Side-chain replacements in a nanobody directed at an NYN domain-containing protein

The target is an NYN domain-containing protein from the Microgenomates group, possibly a single domain of it. The site comprises its N-terminal segment, a helix and neighbouring strands and loops.

Target sequence: MSSSQSPTTYLFVDGSNLYGSQYELFGPDKFLVFSRYVQELELALKTTFVKIYFYASYSPTPSRPTDKQKRYLRNEQYFYRSVIDTPRTIFFKGYRSLTSGKEKEVDVALAADIVDFAHRRKFSHMVLHSGDADFMAALEKVRKLKLPVSVVCMENNVMYRSIIHYPTTIITLDEHKLKINSRGIKNRPIIHSTESTTFIFFI

Starting nanobody (VHH) sequence: QVQLVESGGGLVQAGGSLRLSCAASGSISSNAVWGWYRQAPGKQRELVAAIYSTGDTNYADSVKGRFTLSRDNAKNTVYLQMNSLKPEDTAVYYCNVVDRDQYWGQGTQVTVSS

Predicted complex (target, then binder):
């Protein structure tokens, strides 16, 4: 009943979903500073993440990239660097299939870890950042174990099926400020310089 | 082994101030997140303020502008300066450190009377 005396919250991030979403919203010259994203989520969810598991692959590098591809790859490099530099974060690196364009190894690892960690009772609450409904089956297994599940999405990539089943926060774009919504109420996300503003400007 | 010892709680009239301290015994990495949570009777424990390895601070909306979190790395200690206290600030306040693992203090009672 009241097992939340000492909460243990884990964040699981569908990294390619987050990166692609944020690139579409404010790339190529700006990127979401991951440590700020984490801090704003912690404030909105009123918890501190004990572990952050980030799952992504690096985009393949063409032999002759276009200028657009160069900007995309550079933005990805800076964003993923900000993830690596964020404390408490474990980065699971995979690769993207050139033939399918999908991240099969990464998605399987994310779903498997969610279910494995839930069964091992590693967390008392989990948060998933993804707009991909393919993870619904993993989330249902966690819910059946009576462990609270929350979902986070970017406004341009919402997991609509999660809204009716789980507390869902939608991050919306607003100048230099990240805003967090619960259950379909839109707010503006933060795209801003922090004390480390130079990271955003040097793309 | 890490132990967190809170101090500075007590009874205070509305509008008053208190300063909470949390000292860690044992090794805490420079990447740790230090914070304060509070739990009012019948409510869930919730984050009040956090200070990150970068020096960035976050505050719950209900305390922003009234509470100030600071850190003294040399003393392995964080402080929560609580000003303009309100009866709704009444709770047990818990120090929290997230490093390679999570550590909690035993809590200190803050009671704000009207």
């Amino acid at each position: 009943m009241s097992s939340s005396q000492s909460p243990t919250t884990y964040l699981f991030v569908d990294g390619s979903n987050l990166y692609g979403s944020q690139y579409e919203l404010f790339g190529p010259d700006k990127f979401l500073v991951f440590s700020r994203y984490v801090q704003e989520l912690e404030l909105a969810l009123k918890t501190t993440f004990v572990k952050i598991y980030f799952y992504a692959s690096y985009s393949p590098t063409p032999s002759r990239p276009t200028d657009k591809q160069k900007r995309y790859l550079r933005n990805e490099q800076y964003f993923y660097r900000s993830v690596i530099d964020t404390p408490r974060t474990i980065f699971f690196k995979g690769y993207r299939s050139l033939t399918s364009g999908k991240e099969k190894e990464v998605d399987v690892a994310l779903a498997a870890d969610i279910v494995d960690f839930a069964h091992r009772r590693k967390f008392s609450h989990m948060v998933l950042h993804s707009g991909d409904a393919d993870f619904m089956a993993a989330l249902e297994k966690v819910r059946k174990l009576k462990l609270p599940v929350s979902v986070v999405c970017m406004e341009n990539n919402v997991m609509y099926r999660s809204i009716i089943h789980y507390p869902t926060t939608i991050i919306t774009l607003d100048e230099h400020k990240l805003k967090i919504n619960s259950r379909g109420i839109k707010n503006r996300p933060i795209i801003h310089s922090t004390e480390s503003t130079t990271f955003i400007f040097f793309i | 082994q890490v132990q967190l010892v809170e101090s500075g709680g007590g009874l205070v009239q509305a509008g008053g101030s208190l300063r909470l301290s949390c000292a860690a015994s044992g090794s805490i990495s420079s990447n740790a997140v230090w914070g304060w949570y509070r739990q009012a009777p019948g409510k869930q424990r919730e984050l009040v303020a956090a200070i990150y390895s970068t020096g960035d601070t976050n505050y719950a909306d209900s305390v922003k502008g009234r509470f100030t979190l600071s850190r003294d790395n040399a003393k392995n200690t964080v402080y929560l300066q609580m000003n303009s206290l309100k009866p709704e600030d009444t709770a047990v306040y818990y120090c929290n450190v997230v490093d390679r693992d999570q550590y909690w203090g035993q809590g200190t009672q803050v009671t704000v009377s009207s």

All structures and outcomes described here are computed from models of the interface, not measured. Numbering is sequential along each chain and follows no antibody scheme. Every replacement is made in the nanobody and compared with the reference, the best design up to that point.

Step 1. Asparagine 58 to tyrosine (CDR2) is combined with asparagine 96 to leucine (CDR3). Asn58 hydrogen-bonds to the backbone of target Gln39, and Asn96 grazes target Thr48. Binding is evaluated for the pair, which is predicted to hurt it greatly. The nanobody docks differently, with Tyr58 against target His165 and Leu96 against target Ile164 and Ile185, suggesting that the original site accommodates the pair poorly.

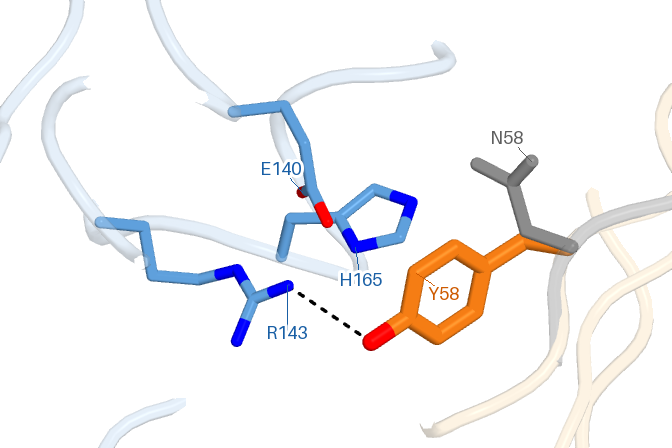
Asparagine 58 to tyrosine near target His165, with the earlier binder superposed on the new pose; in close-ups the old side chain is gray, the new one orange and target residues blue. Each close-up shows one of several predicted models, with close polar atoms joined by dashes; the text goes by what most predictions agree on, which may be fewer bonds.

Step 2. Asparagine 96 to phenylalanine alters the light contact with target Thr48. As a variant of the reference, this is predicted to be a much weaker binder. No reliable pose emerges, perhaps because a large nonpolar side chain fits badly beside the threonine.

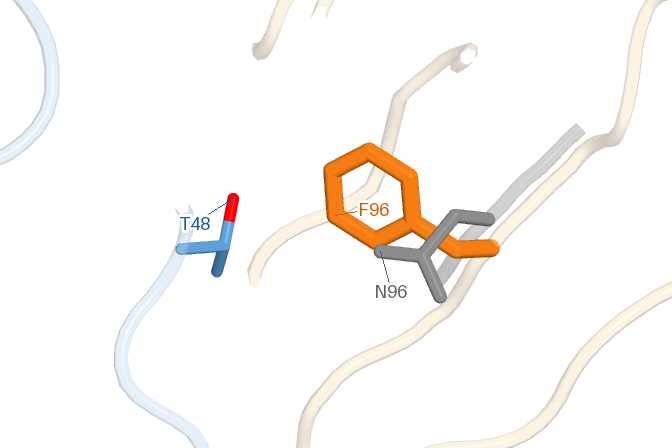
Asparagine 96 to phenylalanine beside target Thr48.

Step 3. Tyrosine 52 to aspartate (CDR2) accompanies glutamine 102 to leucine (CDR3). Tyr52 rests on target Gln39 and hydrogen-bonds to Glu42; Gln102 rests on target Val50 and hydrogen-bonds to Thr8 and the Pro7 backbone. Set against the reference, the variant is a far weaker binder in the model. Its placement is uncertain. Aspartate could repel target Glu42, and leucine cannot make glutamine's hydrogen bonds, so either may be responsible.

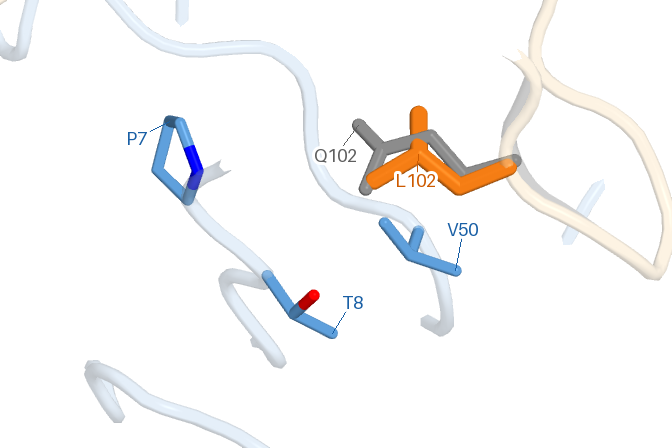
Glutamine 102 to leucine, superposed on the earlier pose, with target Pro7, Thr8 and Val50.

Step 4. Tyrosine 52 to histidine is paired with aspartate 56 to leucine (CDR2). Tyr52 engages target Gln39 and Glu42, while Asp56 brushes target Arg36 and Gln39. One would expect this variant to bind much more weakly than the reference. Both new residues lie against target Gln39, but the Glu42 hydrogen bond disappears. The pose shifts and sheds packing against target Lys46, Thr47 and Arg88, which may account for the loss.

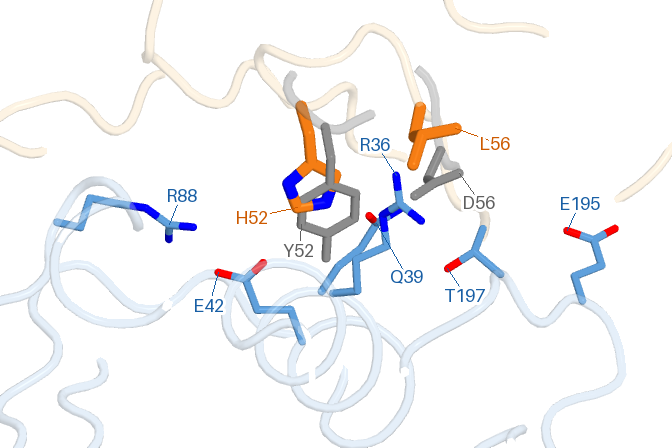
Tyrosine 52 to histidine and aspartate 56 to leucine, with target Arg36, Gln39 and Glu42.

Step 5. Asparagine 58 to tyrosine is made alone, changing the residue bonded to the target Gln39 backbone. Predicted binding drops sharply, and no dependable pose is found. This replacement is therefore harmful without Leu96, plausibly because the ring crowds the target helix.

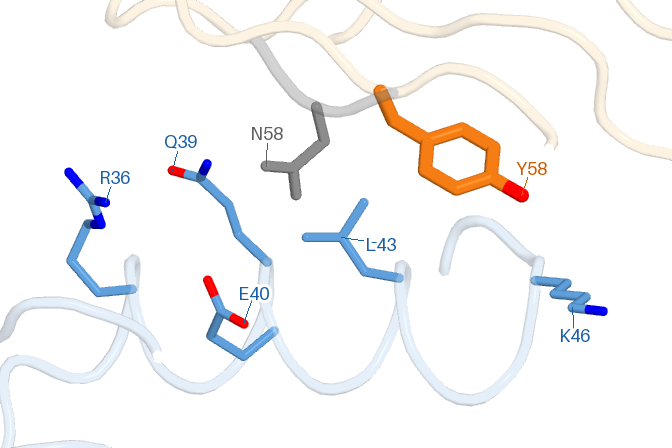
Asparagine 58 to tyrosine, with target Gln39, Leu43 and Lys46.

Step 6. Tyrosine 52 to tryptophan enlarges the residue contacting target Gln39 and Glu42. The replacement is computed to hurt binding severely. The complex has no well-defined arrangement; the indole lacks tyrosine's hydroxyl and may be too broad for this spot.

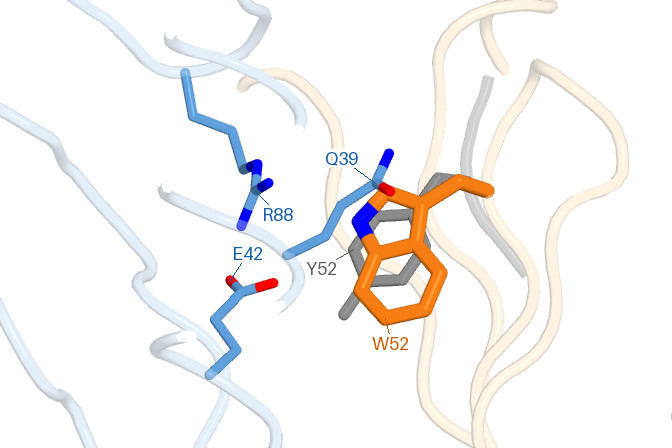
Tyrosine 52 to tryptophan, with target Gln39, Glu42 and Arg88.

Step 7. Valine 33 to glutamate (CDR1) is combined with tyrosine 59 to phenylalanine (CDR2). Val33 lies against target Thr48 and Arg88, and Tyr59 skims target Leu43. As a variant of the reference, this is a far weaker predicted binder. The model cannot place it with confidence. Burying a carboxylate may be costly even near an arginine, although Phe59 could also contribute.

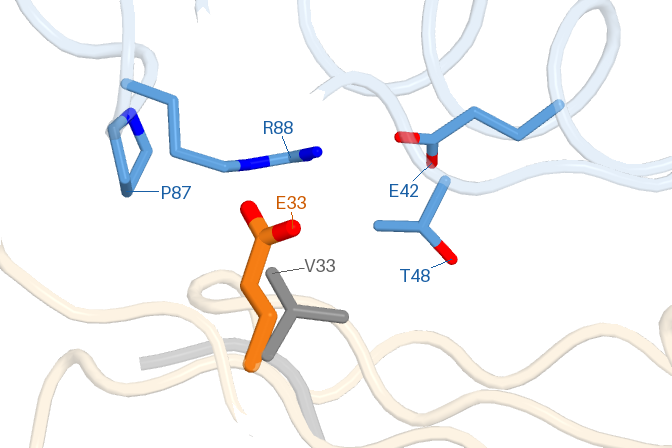
Valine 33 to glutamate, superposed on the earlier pose, with target Glu42, Thr48 and Arg88.

Step 8. Valine 33 to serine accompanies arginine 100 to glutamate (CDR3). Val33 contacts target Thr48 and Arg88, and the Arg100 backbone hydrogen-bonds to target Lys51. Set against the reference, the variant is a stronger predicted binder and becomes the new reference. Both new residues only graze those partners. The pose shifts: nanobody Tyr37 leaves target Thr47 and Thr48 for Pro7, and nanobody Tyr52 gains packing against target Glu42 and Leu43. Removing a positive charge near target Lys51 may help, but neither replacement is tested alone.

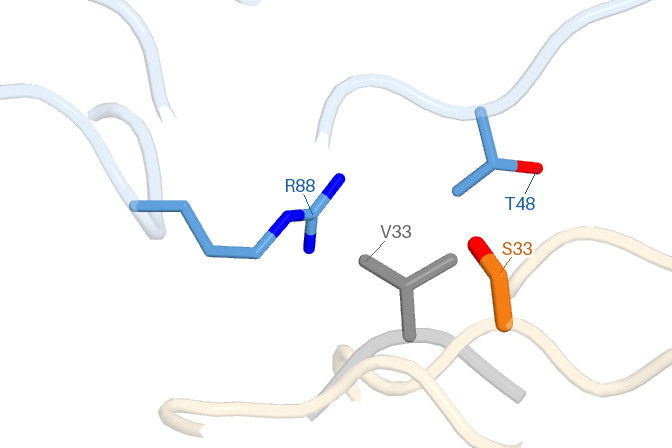
Valine 33 to serine, with target Thr48 and Arg88.

Step 9. Aspartate 56 to phenylalanine is paired with aspartate 99 to serine (CDR3). Asp56 now hydrogen-bonds to target Gln39 and lies against Leu43, while Asp99 brushes target Arg88. One would expect the variant to bind far more weakly than the reference. No reliable pose results. Both replacements remove negative charge from a site bearing arginines, which may be unfavourable.

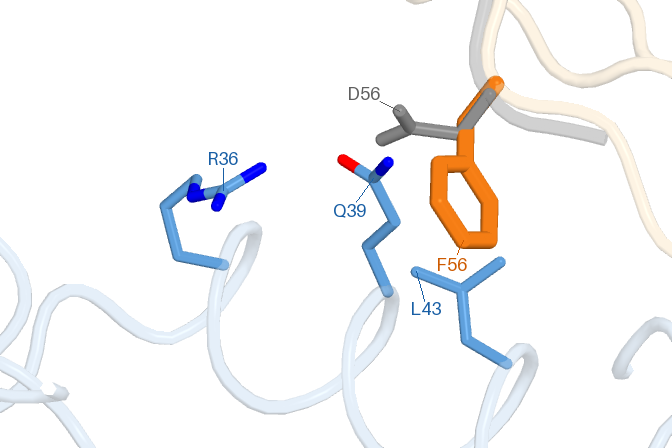
Aspartate 56 to phenylalanine, superposed on the earlier pose, with target Arg36, Gln39 and Leu43.

Step 10. Threonine 54 to aspartate (CDR2) is combined with glutamate 100 to aspartate. Thr54 rests on and hydrogen-bonds to target Gln39; Glu100 lightly touches target Lys51. Modelled binding drops steeply, leaving the docking uncertain. The threonine's fit against Gln39 or the glutamate's longer reach may matter, and extra negative charge is evidently not enough.

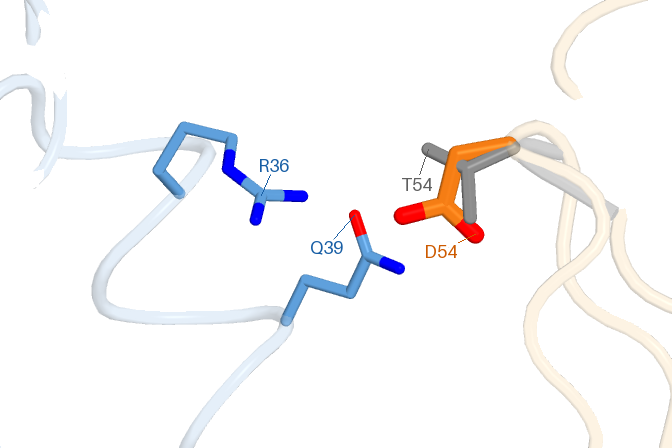
Threonine 54 to aspartate, superposed on the earlier pose, with target Arg36 and Gln39.

Step 11. Alanine 50 to proline and aspartate 56 to proline both alter CDR2. Ala50 skims target Thr48, and Asp56 contacts target Gln39 and Leu43. The pair is predicted to hurt binding greatly. No convincing pose is obtained. Proline restricts the backbone and lacks an amide hydrogen, so it could distort the hairpin carrying Tyr52.

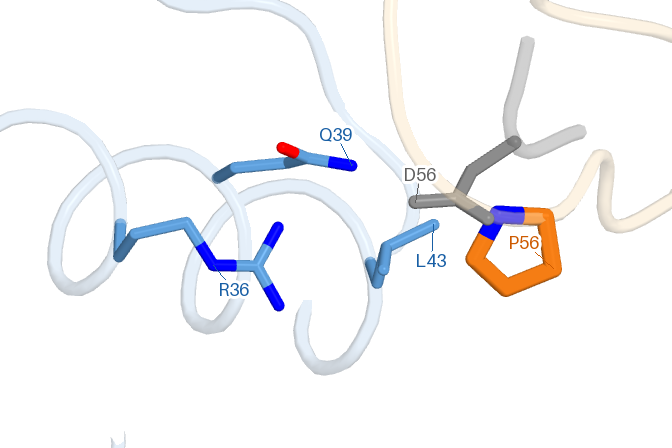
Aspartate 56 to proline, superposed on the earlier pose, with target Arg36, Gln39 and Leu43.

Step 12. Asparagine 58 to glycine removes a side chain that now lies against target Leu43 and Lys46 and hydrogen-bonds to the Glu42 backbone. As a variant of the reference, this is a stronger predicted binder, and it is carried forward. Gly58 scarcely meets target Leu43, but the pose shifts. Nanobody Tyr37 leaves target Pro7 and regains Thr47 and the Thr48 backbone, while Ser33 hydrogen-bonds to target Arg88. Given the result with tyrosine, space at position 58 probably lets the surfaces settle together.

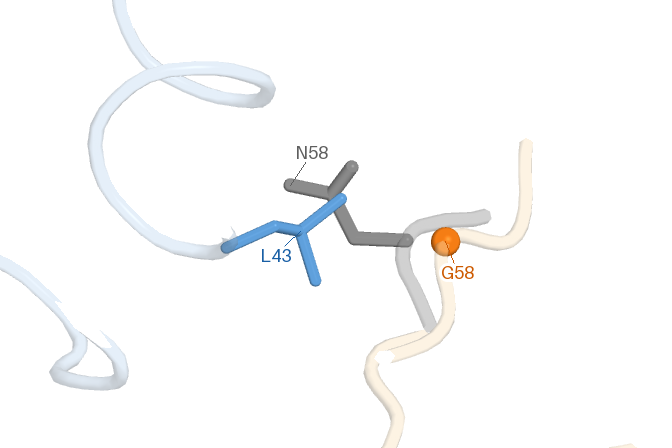
Asparagine 58 to glycine beside target Leu43, with the earlier binder superposed on the new pose.

Step 13. Asparagine 31 to valine (CDR1) accompanies valine 98 to aspartate (CDR3). Asn31 rests on target Pro87, and Val98 on target Thr48 and Arg88. Set against the reference, the variant is computed to be a much weaker binder. Its position is poorly defined. A charge in place of Val98's nonpolar packing is a plausible cause, though Val31 cannot be excluded.

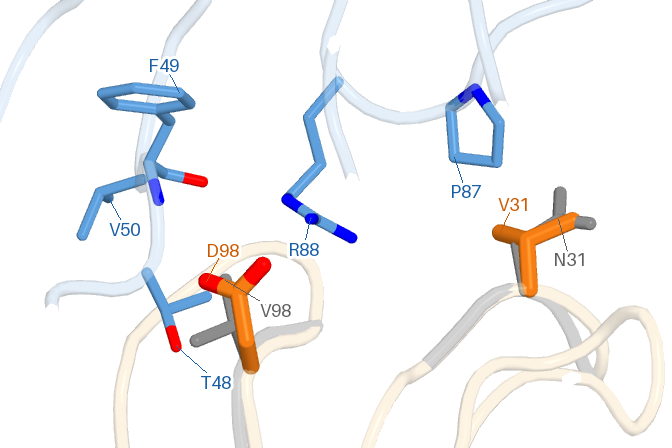
Valine 98 to aspartate and asparagine 31 to valine, superposed on the earlier pose, with target Thr48, Val50, Pro87 and Arg88.

Step 14. Serine 29 to threonine (CDR1) is paired with serine 33 to valine. Ser29 has no persistent target contact, and Ser33 hydrogen-bonds to target Arg88. One would expect this variant to bind more tightly than the reference, which it replaces. Thr29 also makes no lasting contact, while the restored Val33 packs against target Arg88. Target Thr48 loses nanobody Val98 but gains packing from Leu47 and a hydrogen bond from Asn96. Better packing may explain the gain, although an indirect effect of Thr29 remains possible.

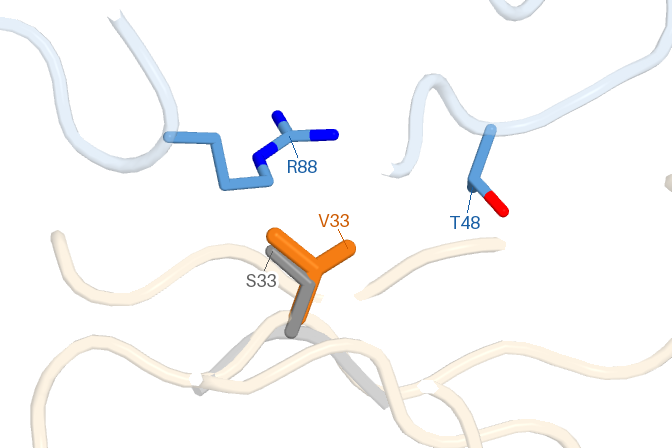
Serine 33 to valine, with target Thr48 and Arg88.

Step 15. Tyrosine 52 to histidine is combined with serine 53 to methionine (CDR2). Tyr52 engages target Gln39 and Glu42, and Ser53 grazes target Pro87. Predicted binding falls sharply. Yet His52 keeps both interactions and Met53 lies against target Pro87. Nanobody Val98 loses target Val50, but the contacts do not explain so large a decline.

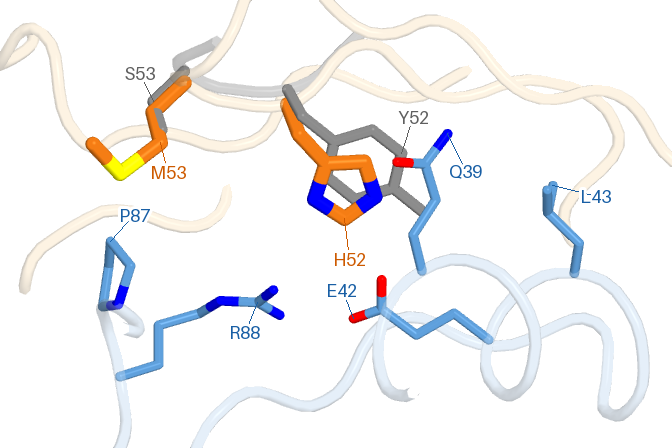
Tyrosine 52 to histidine and serine 53 to methionine, with target Gln39, Glu42 and Pro87.

The best design is that of step 14, carrying serine 29 to threonine, asparagine 58 to glycine and arginine 100 to glutamate. It has a confidently modelled interface and is predicted to bind far better than the starting nanobody.

Final sequence: QVQLVESGGGLVQAGGSLRLSCAASGSITSNAVWGWYRQAPGKQRELVAAIYSTGDTGYADSVKGRFTLSRDNAKNTVYLQMNSLKPEDTAVYYCNVVDEDQYWGQGTQVTVSS

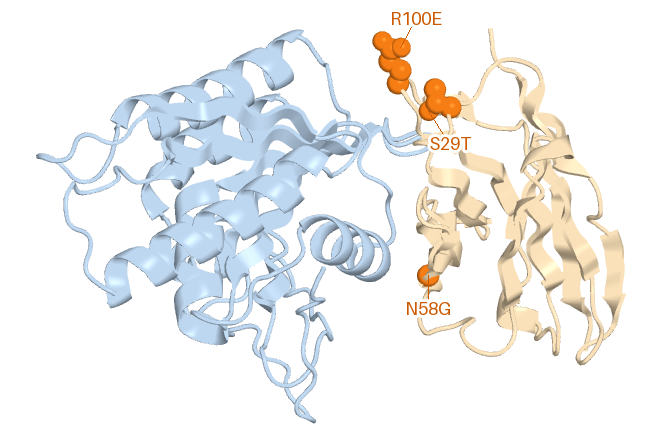
The final complex, with the target pale blue, the nanobody pale orange and side chains differing from the start as orange spheres.

The predictions favour a binder that uses its framework as well as its loops. Nanobody Tyr37 hydrogen-bonds to target Thr48, Glu46 forms a salt bridge with target Lys46, and Leu47 packs across that loop. Nanobody Arg45, Gln102 and Trp104 hold the target's N-terminal segment. Of these, only Gln102 is varied, so their importance is inferred mainly from contacts.

Against the target helix, the models favour tyrosine at nanobody position 52, reaching Gln39 and Glu42, aspartate at 56, pairing with Arg36, and glycine at 58. Compact valines at 33 and 98 suit target Arg88, and a small polar asparagine at 96 suits target Thr48. Glutamate at 100 is retained, though its own contribution is unresolved. The clearest predicted liabilities are tryptophan at 52, tyrosine at 58 and phenylalanine at 96. Paired replacements also argue, less firmly, against histidine at 52, acids at 33, 52 or 98, and prolines in CDR2.